# Side-chain edits in a minibinder against an ABM domain-containing protein

The target was an ABM domain-containing protein from Erysipelotrichales, possibly a single domain of the full protein.

Target sequence: MYIVLVKNKVNQSKKTEYMRDSQLFAEEMKEVAGCKDTYVLTSADYEDVIVNVEVWESKYVYEQYDGHVFLKYKEKLKSNFISNTIETYTL

The starting minibinder had 92 residues: MEIKLKEISLNLGDQVKSPEDLEEPAEDFLEALQRNGIDFDEEDILEVAEELFELAEENEPDEVYILKGPDGDFKFSSYKAFGFITITAVQA

The site centred on the target's last strand, Ser83 to Leu91, which paired with the binder's first strand. Target Lys7 and Lys9 faced the binder's first helix, while target Phe70, Leu71, Lys78 and Phe81 formed a neighbouring patch. All structures and binding effects described here came from computation rather than measurement. Each design was compared with its parent, the best design up to that point.

## E24D+D28S

Binder Glu24 and Asp28, in the first helix, both formed salt bridges with target Lys9. Computed binding was essentially unchanged by their replacement, and the parent was kept. Asp24 and Ser28 only grazed that lysine, suggesting that the bridges contributed little.

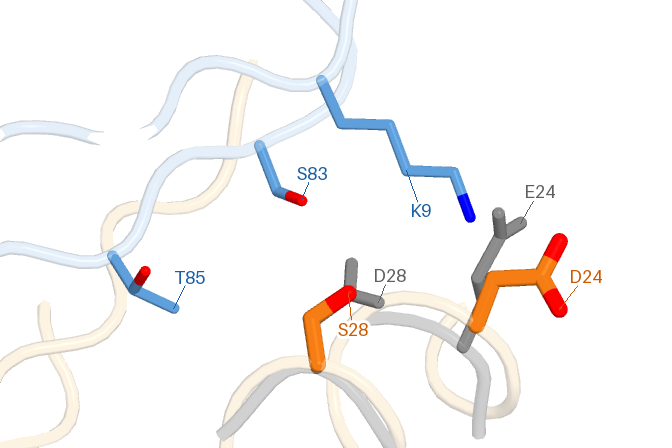
E24D+D28S near target Lys9, Ser83 and Thr85, with old side chains gray, new ones orange and target residues blue. In every panel, a dashed line is a polar contact in that particular model; the text goes by what most predictions agree on, which may be fewer bonds.

## I3L+R35E

Binder Ile3, in the N-terminal loop, rested on target Tyr89 and Leu91, while helical Arg35 lay against target Lys7 and paired with target Glu87. The edits were predicted to destabilize the complex greatly and were discarded. No reliable pose emerged, but placing an acid beside Glu87 seemed a likelier cause than the conservative leucine.

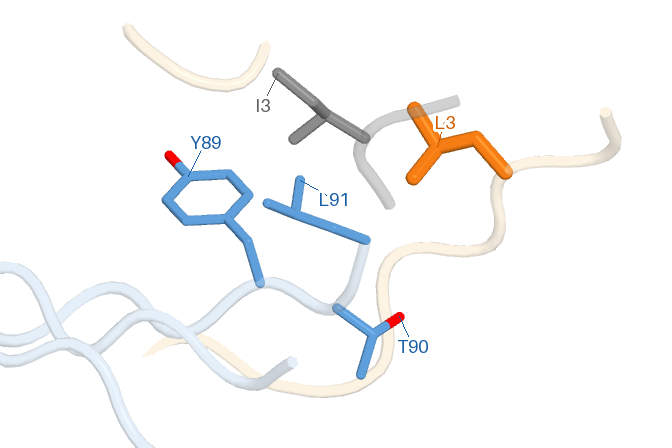
I3L laid onto the parent's pose, with target Tyr89, Thr90 and Leu91.

## N11S+D28S

Binder Asn11, in the first strand, packed against and hydrogen-bonded to target Asn84, and Asp28 paired with target Lys9. The predicted effect was neutral, so the parent stayed. Ser11 preserved the hydrogen bonding without the packing, and the lost salt bridge again appeared dispensable.

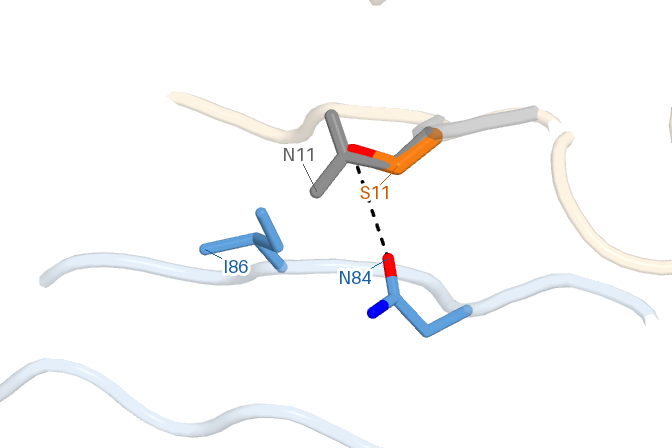
N11S beside target Asn84 and Ile86.

## L5E+A32L

Leu5 in the binder's first strand lay against target Tyr89, and Ala32 in its helix against target Thr85. The modelled interface deteriorated, and the pair was dropped. The binder could not be placed with confidence. Glutamate may have spoiled a hydrophobic contact, or leucine may have crowded the helix.

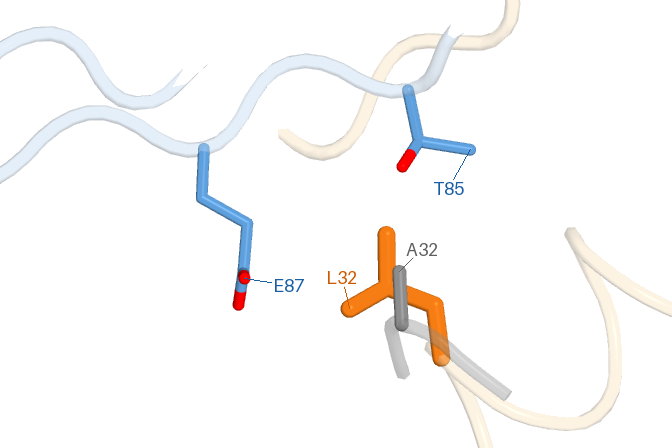
A32L with target Thr85 and Glu87.

## L10V+D28Q

Binder Leu10, in the first strand, only brushed target Ser83 to Thr85, whereas Asp28 bridged to target Lys9. Computed binding held level, leaving the parent in place. Val10 packed against target Thr85 and Gln28 hydrogen-bonded to target Ser83, apparently an even exchange.

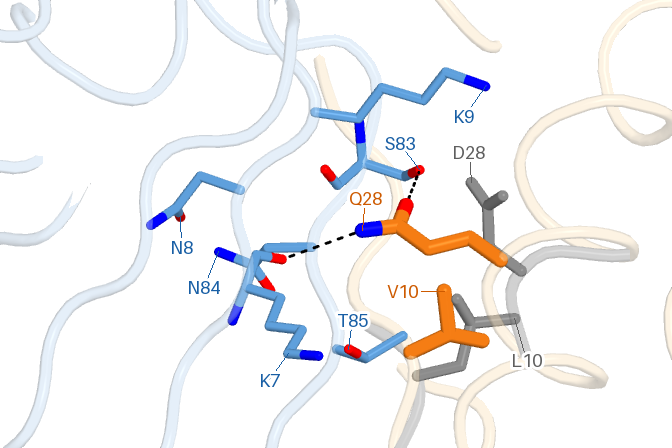
L10V+D28Q among target Lys7, Lys9, Ser83 and Thr85.

## E2D+F84M

Binder Glu2, in the terminal loop, had marginal contact with target Thr90 and Leu91. Phe84, in the binder's fourth strand, sat against target Phe70, Lys78 and Phe81. The modelled interface neither improved nor deteriorated, and neither edit was retained. Asp2 stayed peripheral and Met84 reached the same patch, implying that an aromatic ring was unnecessary.

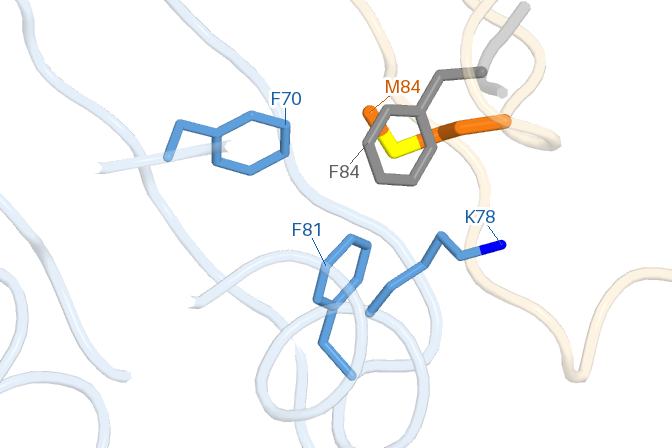
F84M with target Phe70, Lys78 and Phe81.

## N11Q

Binder Asn11 engaged target Asn84 through both backbone and side chain. With glutamine there, computed binding went up, and this design became the parent. Gln11 kept those contacts and also reached target Ile86, while binder Lys6 gained packing against target Tyr89. The extra methylene probably extended the nonpolar contact without sacrificing the amide's hydrogen bond.

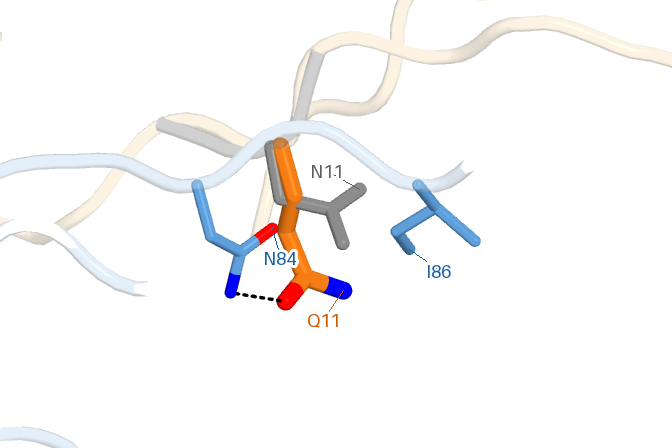
N11Q beside target Asn84 and Ile86.

## I3L+F82N

Binder Ile3 touched target Tyr89 and Leu91. Its loop residue Phe82 covered target Phe70 and Leu71 and made a backbone hydrogen bond to target Lys74. Predicted stability hardly moved, so the parent stood. Leu3 kept both partners, whereas Asn82 retained only Phe70, suggesting that the loop's other contacts were not essential.

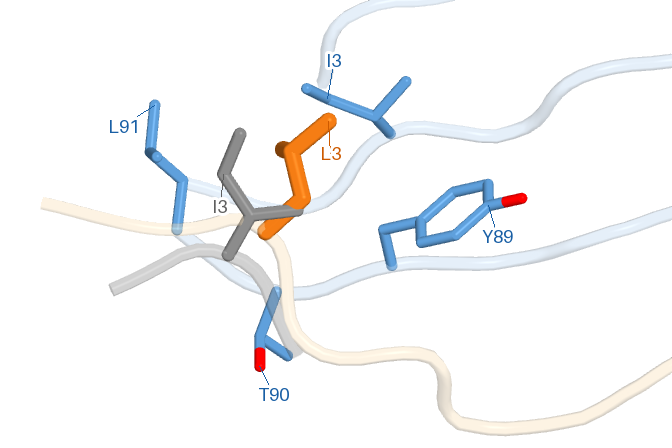
Binder I3L with target Ile3, Tyr89, Thr90 and Leu91.

## K6D+F84I

Lys6, in the binder's first strand, lay across target Tyr2, Thr88, Tyr89 and Thr90, and Phe84 occupied the target's Phe70 patch. The predicted effect was strongly positive, and both edits passed into the parent. Asp6 formed a salt bridge with target Lys59 and a hydrogen bond with target Tyr2, while Ile84 touched target Phe70 and Lys78. Reversing the charge near Lys59 was the likeliest explanation, although this design did not separate the edits.

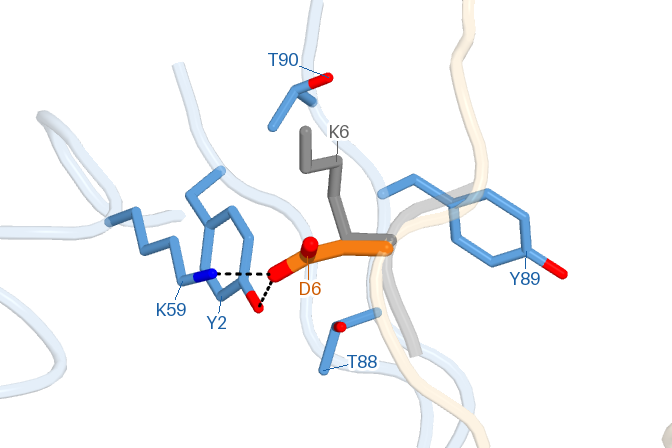
K6D among target Tyr2, Lys59, Thr88, Tyr89 and Thr90.

## I8F+N36Q

Binder Ile8, in the first strand, leaned on target Glu87, and helical Asn36 hydrogen-bonded to target Glu87 and Tyr89. Computed binding went down sharply, and the edits were rejected. Without a trustworthy pose the cause remained uncertain, though either larger side chain might have overfilled the space around Glu87.

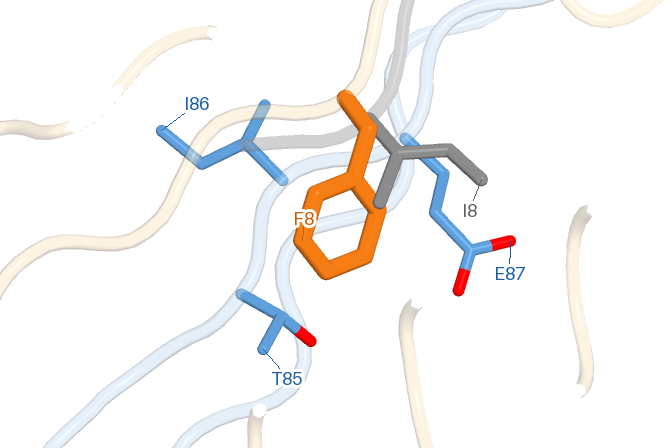
I8F with target Thr85, Ile86 and Glu87.

## E31Q+N36D

In the binder's helix, Glu31 scarcely reached target Lys7, while Asn36 bonded to target Glu87 and Tyr89. The modelled interface deteriorated severely, so the parent was retained. Neither new residue held a steady contact, and packing shifted elsewhere along the interface. Aspartate lacks asparagine's side-chain hydrogen-bond donor and would repel Glu87, making it the more plausible cause.

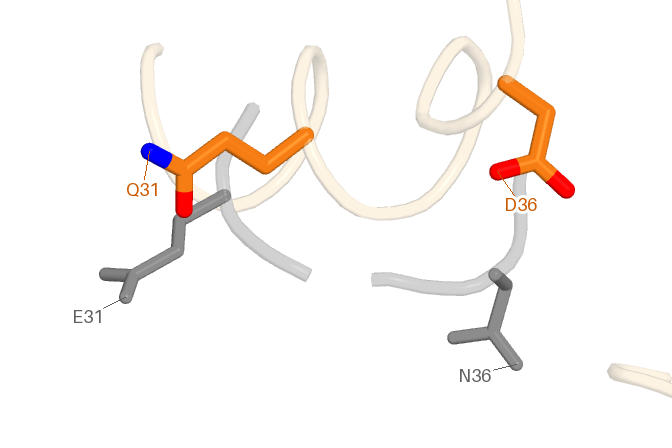
E31Q+N36D, with the parent laid onto the new pose.

## E2R+D6L

Binder Glu2 sat at the edge of the site, whereas Asp6 engaged target Tyr2, Lys59 and Thr88. The predicted effect was strongly negative, and both edits were dropped. Arg2 remained peripheral. Leu6 kept the backbone pairing and packed against target Tyr2, Tyr89 and Thr90, but lost the salt bridge and the Tyr2 hydrogen bond. Nonpolar packing apparently could not replace them.

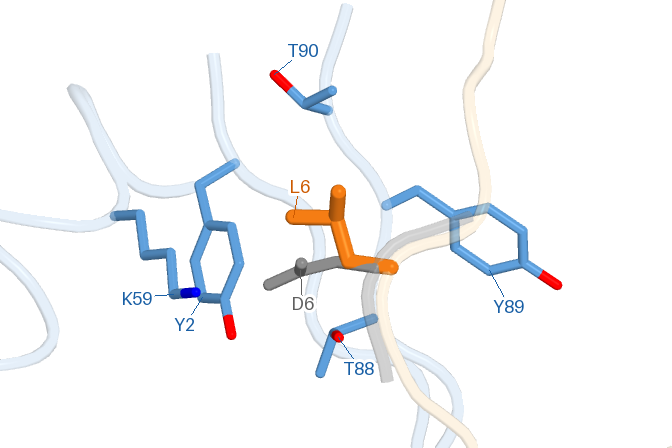
D6L among target Tyr2, Lys59, Thr88, Tyr89 and Thr90.

## F82H

In the current parent, binder Phe82 rested on target Leu71 and Lys74. Histidine left computed binding about the same and was not adopted. It kept that packing without the backbone hydrogen bond to Lys74, again suggesting a tolerant position.

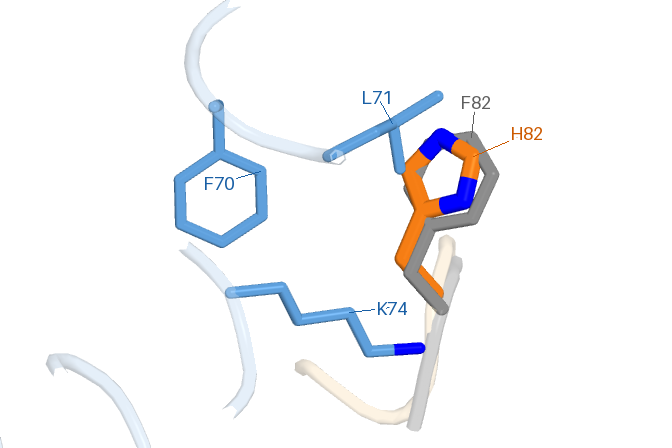
F82H with target Phe70, Leu71 and Lys74.

## Q15N

Gln15, in the loop after the binder's first strand, only skimmed target Phe81 and Ile82. Shortening it had no clear predicted effect, and the parent remained. Asn15 was equally detached, and binder Gly13 lost its backbone bond to target Ile82 at no evident cost.

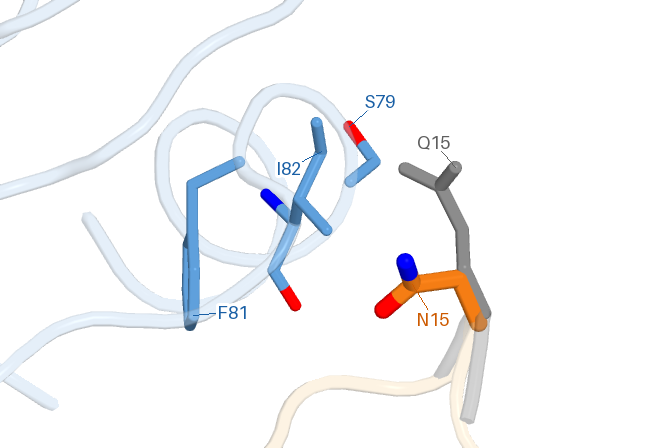
Q15N near target Ser79, Phe81 and Ile82.

## G13N+E31K

Binder Gly13, in that same loop, bonded to the backbone of target Ile82, and Glu31 lay loosely by target Lys7. Computed binding stayed level, and the edits were not carried forward. Asn13 added contacts with target Lys78, Phe81 and Ile82, while Lys31 found no steady partner. The loss of a hydrogen bond between binder Gln11 and target Asn84 may have offset the gains.

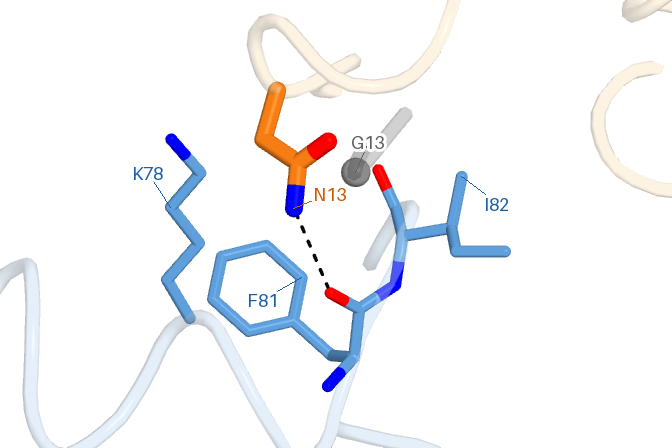
G13N with target Lys78, Phe81 and Ile82.

## P25N

Pro25, in the binder's first helix, sat against target Ser83. Asparagine was predicted to destabilize the complex and was discarded. Asn25 touched target Ile82 and made a backbone hydrogen bond to Ser83, but both salt bridges to target Lys9 vanished, as did binder Asp14's packing against target Lys78. Since those bridges had seemed dispensable, a shift in the seating of the helix was the likelier cause.

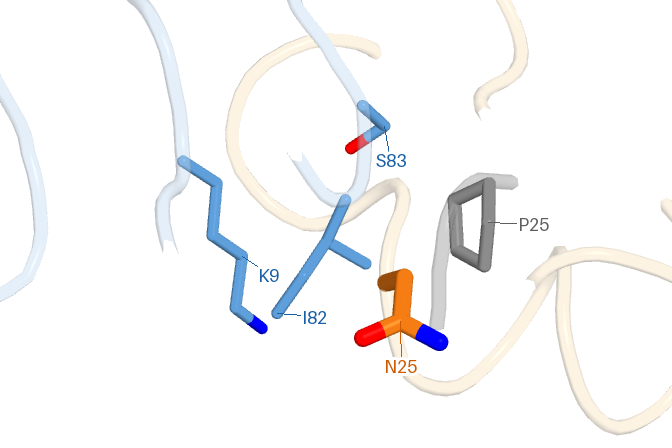
P25N near target Lys9, Ile82 and Ser83.

## M1S+I3L

At the binder's N terminus, Met1 had little contact with target Leu91, and Ile3 lay on target Tyr89 and Leu91. The edits were predicted to stabilize the complex, and both were kept. Ser1 and Leu3 made much the same contacts as their predecessors, leaving the gain unexplained.

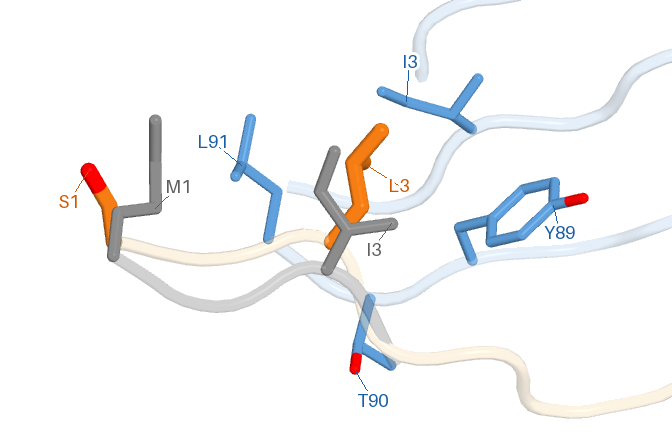
Binder M1S+I3L with target Ile3, Tyr89, Thr90 and Leu91.

## The combined edits and the target's preferences

The best design carried M1S+I3L+K6D+N11Q+F84I. Its interface was modelled with confidence, and its computed binding was far above that of the starting design.

Final sequence: SELKLDEISLQLGDQVKSPEDLEEPAEDFLEALQRNGIDFDEEDILEVAEELFELAEENEPDEVYILKGPDGDFKFSSYKAFGIITITAVQA

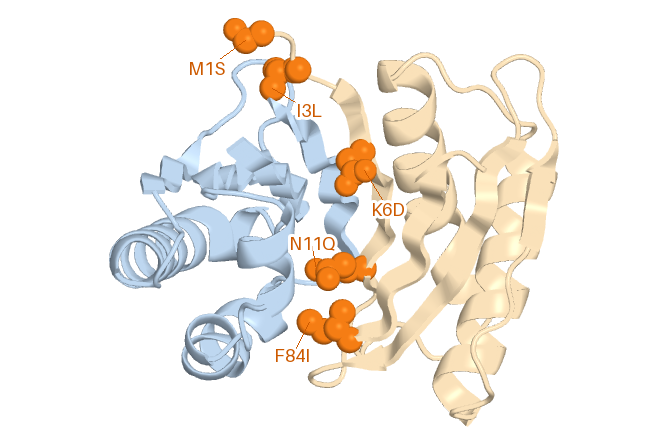
The final complex, with the target pale blue, the binder pale orange and side chains differing from the start as orange spheres.

The predictions favored a binder strand paired along the target's last strand, with aspartate at binder position 6 facing target Lys59 and Tyr2, and glutamine at 11 spanning target Asn84 and Ile86. Hydrophobic residues at binder positions 3 and 5 covered target Tyr89, and another at 84 met target Phe70 and Phe81. In the binder's helix, they favored keeping Pro25 and, on the evidence of paired edits, a small residue at 32 and the hydrogen-bond donors Arg35 and Asn36.

Binder positions 15, 24, 28 and 82 tolerated the replacements tried. The changes to avoid, inferred mostly from paired edits, were acids or extra bulk near target Glu87, a charge at binder position 5, and loss of the binder's Asp6 or Pro25.